# Substitutions in a minibinder against a PTS EIIA type-1 domain-containing protein

The target was a PTS EIIA type-1 domain-containing protein from Bacillota.

Target sequence: MPAEKTFFNSPFTGELHPITEVPDEAFASKVTGDGFFVYPTDHIVYAPADGSVTFVFDTRHAIGMITDSGTEYLLHIGIDTVKLNGNGFRVLVRDGQKVKKGDTLMEFDSTLIKQHAPSDACLCIFTSLQNGQEIHLATSGIVNAMDPAVWF

Starting binder: SEVLRRLKEAIRAFFEETVGLELSEENLARGAEVIARVDDVPAFLRRFQPGPLNPRGERLQEEIKELKREVVAERARQ

Modelled complex:
């Protein structure tokens, strides 16, 4: 019998792309894993599944997460946004916090990021996929937060 | 190459101990090649750091920097 697909929802609203198209060599070459990114049309990041926060970056541009089913992923807002040193980011969760699907994780200042960073791409990177697992986009074009973004 | 192997091990240790992420062998190899091309290794690694490095993380960062230099030098001698 064929293996069932596992769908993963988008934390972001905007234009959906495979990670290989992101304008950053390290992320596009999958150094930390396969994934997707969204050019955002909204400024809110939602929990795409029930799970927990594993860590919040001191510079507040990124959050490590794990789902209740064990999928580890990294949410990284913008490119080179570590250099903003927290300016433009408001994280509403903390290390170890349990979350439910649809909870707001953070807000970001789209204007500030566009003014001071090379890209506002919002990345979701799967950091614990097994060798040979590939990410497939579930749709093309615009994705709304909480809608399926990829399957694997 | 022994130098490349050591670079990969240092990168693995850095990500595992500082970021809490295990890298597959494939991603580790990709990461080593990217790091071999960057000018400023500490700035590159800071992109993935949740917070300030402790002394162990600082030693790993310095080790990655030194091993990257050695890989580049080794390749230049081919």
């Amino acid at each position: 019998m064929p293996a069932e697909k596992t769908f993963f929802n988008s934390p972001f609203t905007g234009e959906l792309h495979p990670i290989t198209e992101v304008p950053d060599e390290a992320f596009a070459s999958k150094v930390t894993g396969d994934g997707f990114f969204v050019y955002p049309t909204d400024h809110i990041v939602y929990a795409p599944a029930d799970g927990s926060v594993t860590f919040v970056f001191d510079t507040r541009h990124a959050i490590g997460m794990i789902t209740d089913s064990g999928t580890e992923y990294l949410l990284h807002i913008g490119i080179d946004t570590v250099k903003l040193n927290g300016n433009g980011f408001r994280v509403l969760v903390r290390d170890g916090q349990k979350v439910k699907k649809g909870d707001t994780l953070m807000e970001f200042d789209s204007t500030l990021i566009k003014q001071h960073a090379p890209s506002d791409a919002c990345l979701c990177i799967f950091t614990s996929l097994q060798n040979g697992q590939e990410i497939h986009l579930a749709t093309s074009g615009i994705v709304n937060a909480m809608d399926p973004a990829v399957w694997f | 190459s022994e130098v490349l192997r050591r670079l990969k091990e240092a990168i693995r240790a850095f990500f595992e101990e500082t970021v809490g992420l295990e890298l597959s062998e494939e991603n580790l190899a990709r990461g080593a090649e990217v790091i071999a091309r960057v000018d400023d290794v500490p700035a590159f690694l800071r992109r993935f750091q949740p917070g300030p490095l402790n002394p162990r993380g600082e030693r790993l960062q310095e080790e990655i920097k030194e091993l990257k230099r050695e890989v580049v030098a080794e390749r230049a001698r081919q």

All structures and binding changes described here were predicted computationally, not observed in experiments.

## V19I+Q49W

Binder V19, in helix 1, and loop residue Q49 grazed target F55 and F57, respectively. After V19I+Q49W, the binder was predicted to hold the target far more loosely than the starting design, which remained the incumbent. No reliable pose emerged, leaving the cause unclear.

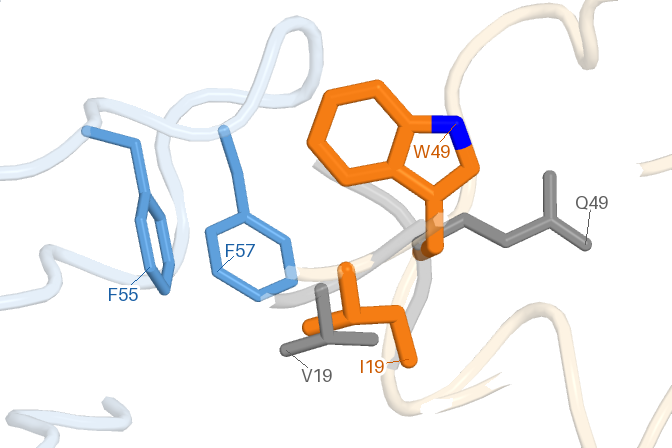
V19I+Q49W overlaid on the earlier pose, with old side chains gray, new ones orange, and target F55 and F57 blue. Dashes in these pictures mark polar contacts in a single prediction; a bond that most other predictions lack is treated as absent in the text.

## L21A+S24R+F44E+F48P

Binder loop residues L21 and S24 lay against target T127 and near N131, respectively; in helix 3, F44 met target A26, and F48 met F27 and T32. This form was predicted to grip far less tightly. It could not be placed confidently, plausibly because hydrophobic packing was removed and proline disrupted the helix.

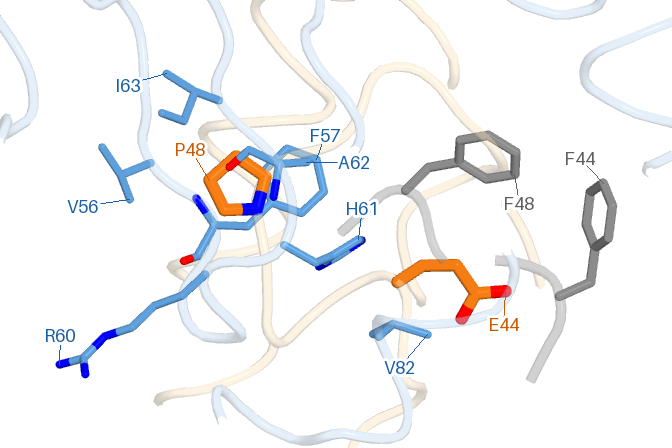
F48P and F44E overlaid on the earlier pose, with target F57, H61 and V82.

## R30Y

Binder R30, in helix 2, rested against target S29 and hydrogen-bonded to its backbone. Following R30Y, the complex showed greatly impaired predicted binding. No dependable pose was found; tyrosine probably could not reproduce arginine's flexible reach to the backbone.

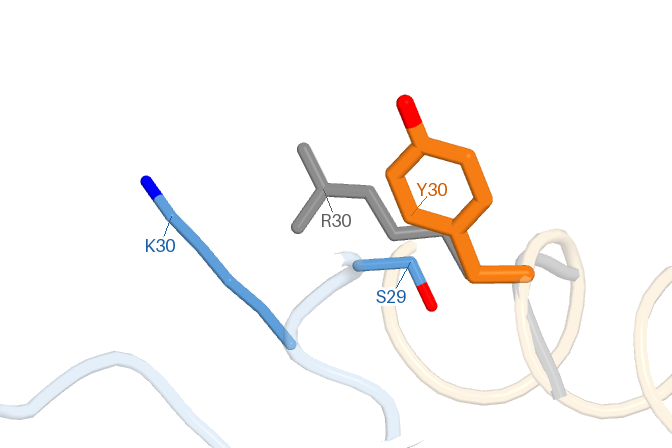
R30Y overlaid on the earlier pose, with target S29 and K30.

## V34I

Binder V34, in helix 2, sat against target A26. After V34I, the modelled hold was tighter, and this variant became the incumbent. Isoleucine kept that contact and reached target E25, suggesting that its extra carbon filled available space.

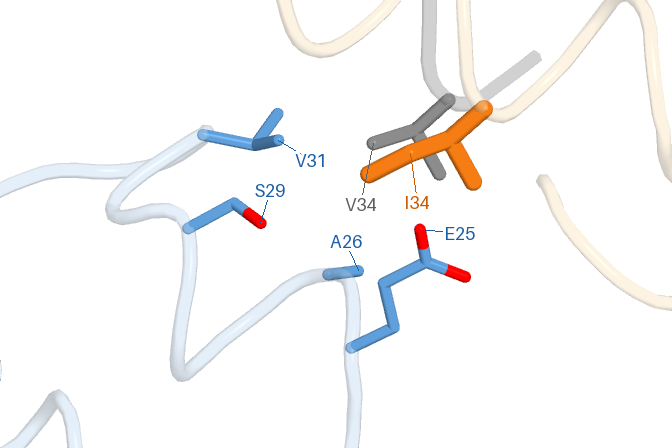
V34I with target E25, A26, S29 and V31.

## P50G+P52N

Binder loop residue P50 lay against target F55 and F57 and bonded backbone to backbone with D58, which binder P52 brushed. This form was predicted to grip less tightly. Glycine added backbone bonding to target T59 but lost the aromatic packing, a likely cost. N52 found no lasting partner, and helix 2 lost hydrogen bonds to target S29 and K30.

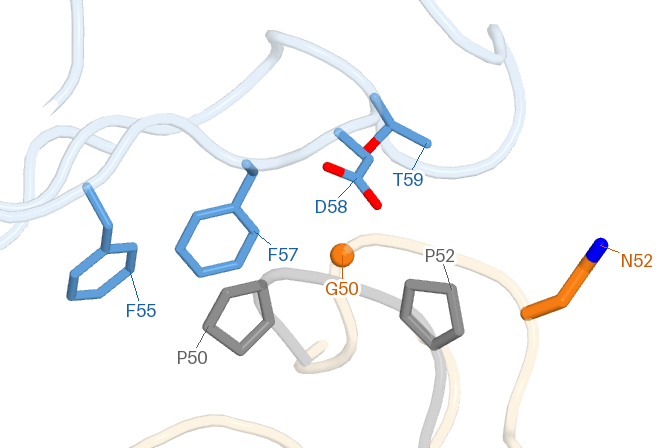
P50G+P52N with target F55, F57, D58 and T59.

## F44L

Binder F44 leaned on target A26. Following F44L, computed binding was impaired. Leucine scarcely reached A26, suggesting that covering this small residue takes a large side chain.

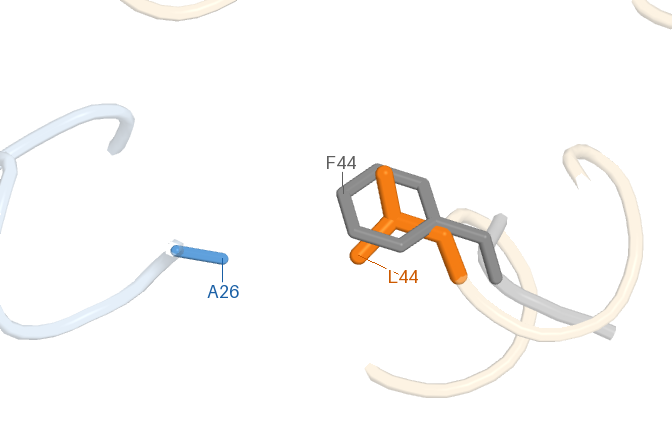
F44L with target A26.

## L23F+R37V+R46E+R47V

Binder loop residue L23 grazed target V31 and T32. Binder R37 formed a salt bridge with target E25, R46 contacted V82 and N85, and R47 paired with D24 and D80. After these substitutions, the predicted hold was far looser. No credible pose remained, plausibly because positive charge had been stripped from opposite an acidic surface.

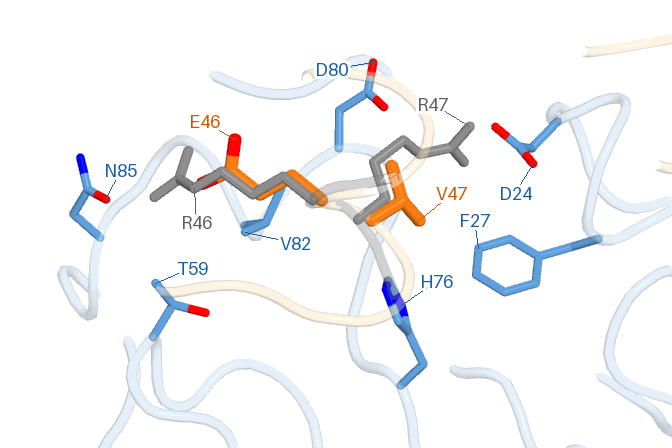
R47V and R46E overlaid on the earlier pose, with target D24, D80, V82 and N85.

## L21I+N27Q+Q49F+P52D

Binder L21 contacted target T32 and T127, while N27, in helix 2, met V31 and hydrogen-bonded to K30's backbone. Binder Q49 and P52 skimmed target F57 and D58. This form was expected to grip less tightly. I21 and F49 changed little, but Q27 lost the hydrogen bond and D52 approached target D58, probably causing repulsion. Binder R47 also lost its bridge to D80.

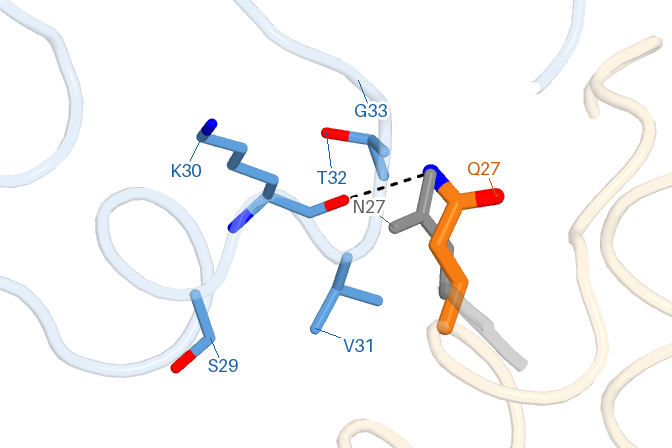
N27Q with target K30, V31, T32 and G33.

## V19M+R30E+G31P+R37E

Binder V19 and G31 brushed target F55 and V31, while R30 bonded to S29 and R37 paired with E25. Following these substitutions, predicted binding was severely impaired. There was no trustworthy pose; charge reversal near target E25 and proline within helix 2 were both plausible causes.

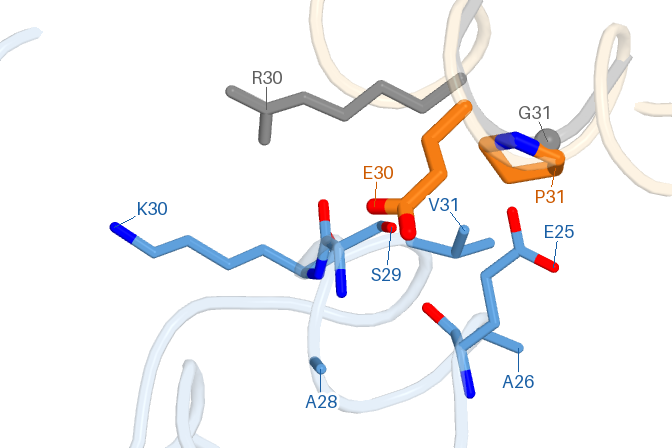
R30E and G31P overlaid on the earlier pose, with target E25, S29 and V31.

## N27R+P50S

Binder N27 engaged target K30 and V31, and P50 engaged F55, F57 and D58. After N27R+P50S, the binder was predicted to hold far more tightly, becoming the incumbent.

The pose shifted. R27 lay along target V31 and T32 and hydrogen-bonded to the backbones of T32, T127 and L129. S50 kept the F57 and D58 contacts and added backbone bonding to T59, while binder R46 gained a salt bridge with D80. The richer polar network probably helped, though neither substitution could be credited alone.

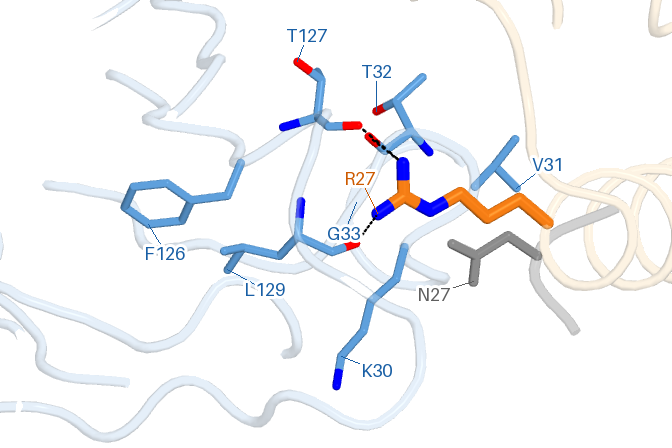
N27R with target V31, T32, T127 and L129.

## S24N+E66R

Binder S24 grazed target N131; E66, in helix 4, had no stable target contact. This form was predicted to grip about as tightly, and the incumbent stayed. N24 hydrogen-bonded to N131, perhaps merely replacing bonds to water.

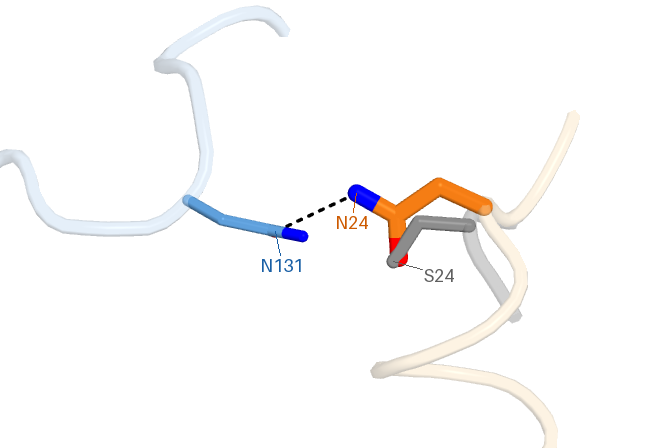
S24N with target N131.

## G31A+Q49A

Binder G31 skimmed target V31, and Q49's backbone now hydrogen-bonded to target H61. Following G31A+Q49A, modelled binding was impaired. A31 pressed against V31, but the H61 bond disappeared, and binder F15 and R27 lost contacts with T32. The added methyl at position 31 may have wedged the surfaces apart.

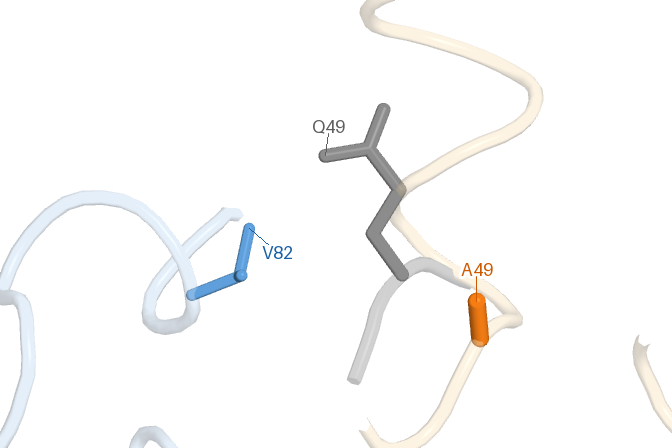
Q49A with target V82.

## E9L+E16R+S24N+I34V

Binder E9 and E16, in helix 1, lacked steady target contacts; S24 brushed target N131, and I34 now only grazed E25, S29 and V31. After these substitutions, the predicted hold was tighter, and all were carried forward.

V34 settled against target E25, and binder V19 and R30 gained packing with F57 and K30, respectively. L9 and R16 found no partners, and N24 remained peripheral. Valine may have suited the shifted pose, or reduced negative charge may have helped.

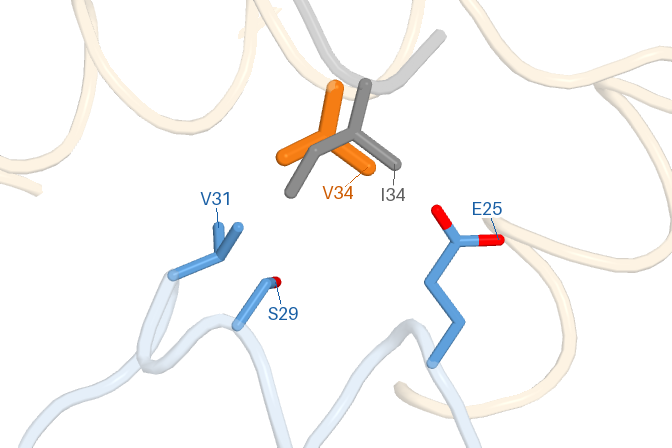
I34V with target E25, S29 and V31.

## R27N+S50G

Binder R27 bonded to the backbones of target T32, F126 and T127, while S50 met F57, D58 and T59. This form was computed to grip less tightly. N27 retained only packing against V31, and G50 kept its backbone bonds but lost F57. Either loss could have contributed.

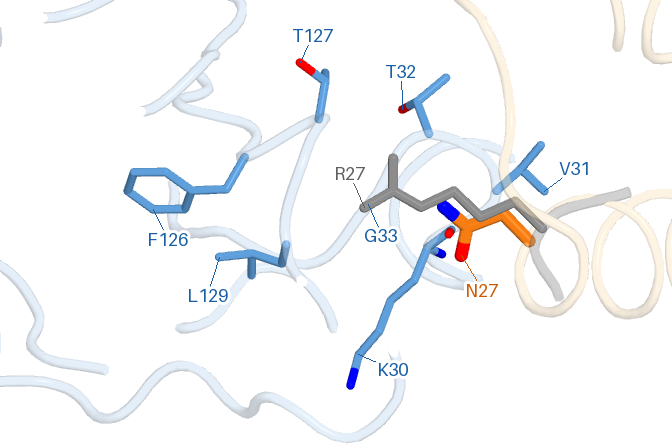
R27N with target V31, T32, F126 and T127.

## N24D+F48M

Binder N24 lightly touched target N131, and F48 nestled against A26, F27 and T32. Following N24D+F48M, predicted binding was greatly impaired. D24 hydrogen-bonded to N131 and M48 kept the same partners, so local contacts did not explain the drop. Binder V19 lost F57, and R27 lost its F126 bond and T127 packing, suggesting a wider disturbance.

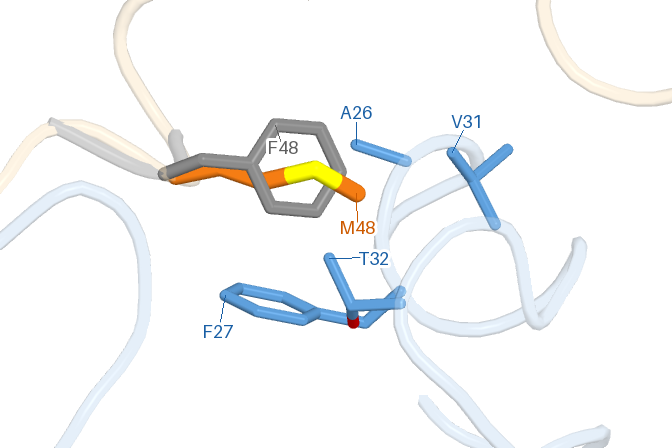
F48M with target A26, F27, V31 and T32.

## S50G

Binder S50 rested on target F57, with its hydroxyl bonded to D58's backbone. After S50G, the binder was expected to hold more loosely than the incumbent. Backbone pairing with D58 and T59 survived, but the hydroxyl bond went, as did F57 packing by binder positions 19 and 50. The side chain therefore appeared to matter.

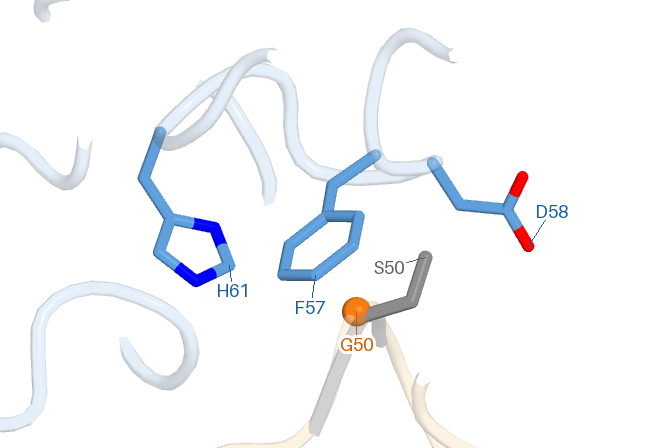
S50G with target F57, D58 and H61.

## R27Y+G31W+V38K+R46K

Binder R27 spanned target T32 and T127, G31 and loop residue V38 grazed V31 and E25, and R46 engaged D80, V82 and K83. This form was predicted to grip far less tightly. W31 gained contacts with V31 and T32, and K38 paired with E25. These apparently could not offset losses that included R27's hydrogen bonds and R46's salt bridge.

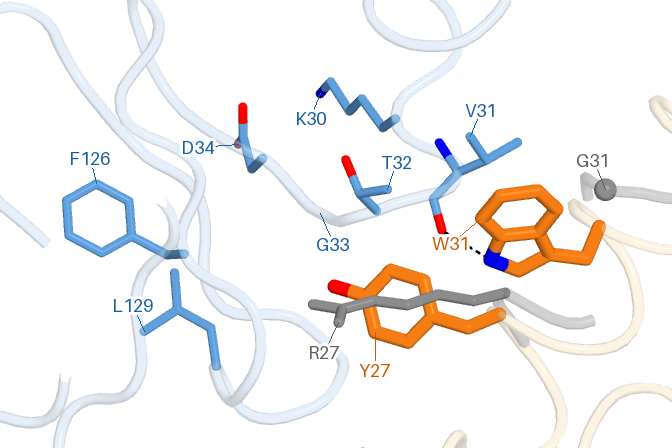
R27Y and G31W with target V31, T32, G33 and F126.

## G31A+V34L+Q49A+S50G

Binder G31 brushed target V31, V34 met E25, Q49 bonded to H61, and S50 engaged F57, D58 and T59. Following these substitutions, computed binding was severely impaired. A31 and L34 packed against V31 and E25, but the loop lost its H61 bond and backbone pairing, and binder R46 released D80 and V82. Loosening of this whole segment was a likely cause.

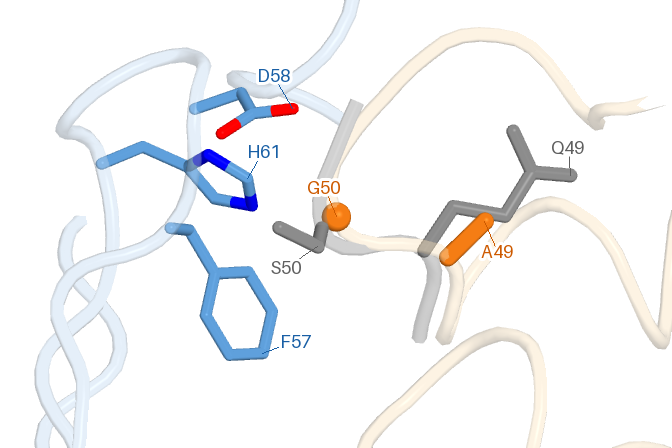
S50G and Q49A with target F57, D58 and H61.

## E9L+E16R+S24N+N27R+P50S

The best design carried these substitutions and was predicted to bind far more tightly than the start.

Final binder: SEVLRRLKLAIRAFFRETVGLELNEERLARGAEVIARVDDVPAFLRRFQSGPLNPRGERLQEEIKELKREVVAERARQ

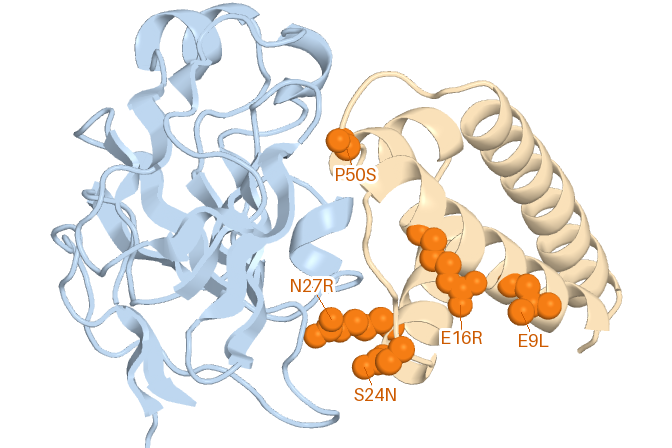
The final complex, with target pale blue, binder pale orange, and side chains differing from the start as orange spheres.

The predictions favored arginine at binder position 27, reaching the target backbone at T32, F126 and T127, together with serine at 50, in a loop bonded to D58, T59 and H61. They favored keeping aromatic F44 and F48 over the target's A26–F27 patch, hydrophobic F15, L21 and L23 around T32, and V19 against F57. Binder R46 and R47 complemented the acidic D24/D80 patch, R30 lay beside target K30, and position 34 accommodated valine or isoleucine.

Tested alone, R30Y, F44L and S50G each weakened predicted binding. Combined variants argued, less specifically, against helix prolines, enlarging G31, replacing Q49 or F48, removing interface arginines, and placing acidic side chains opposite the target's own.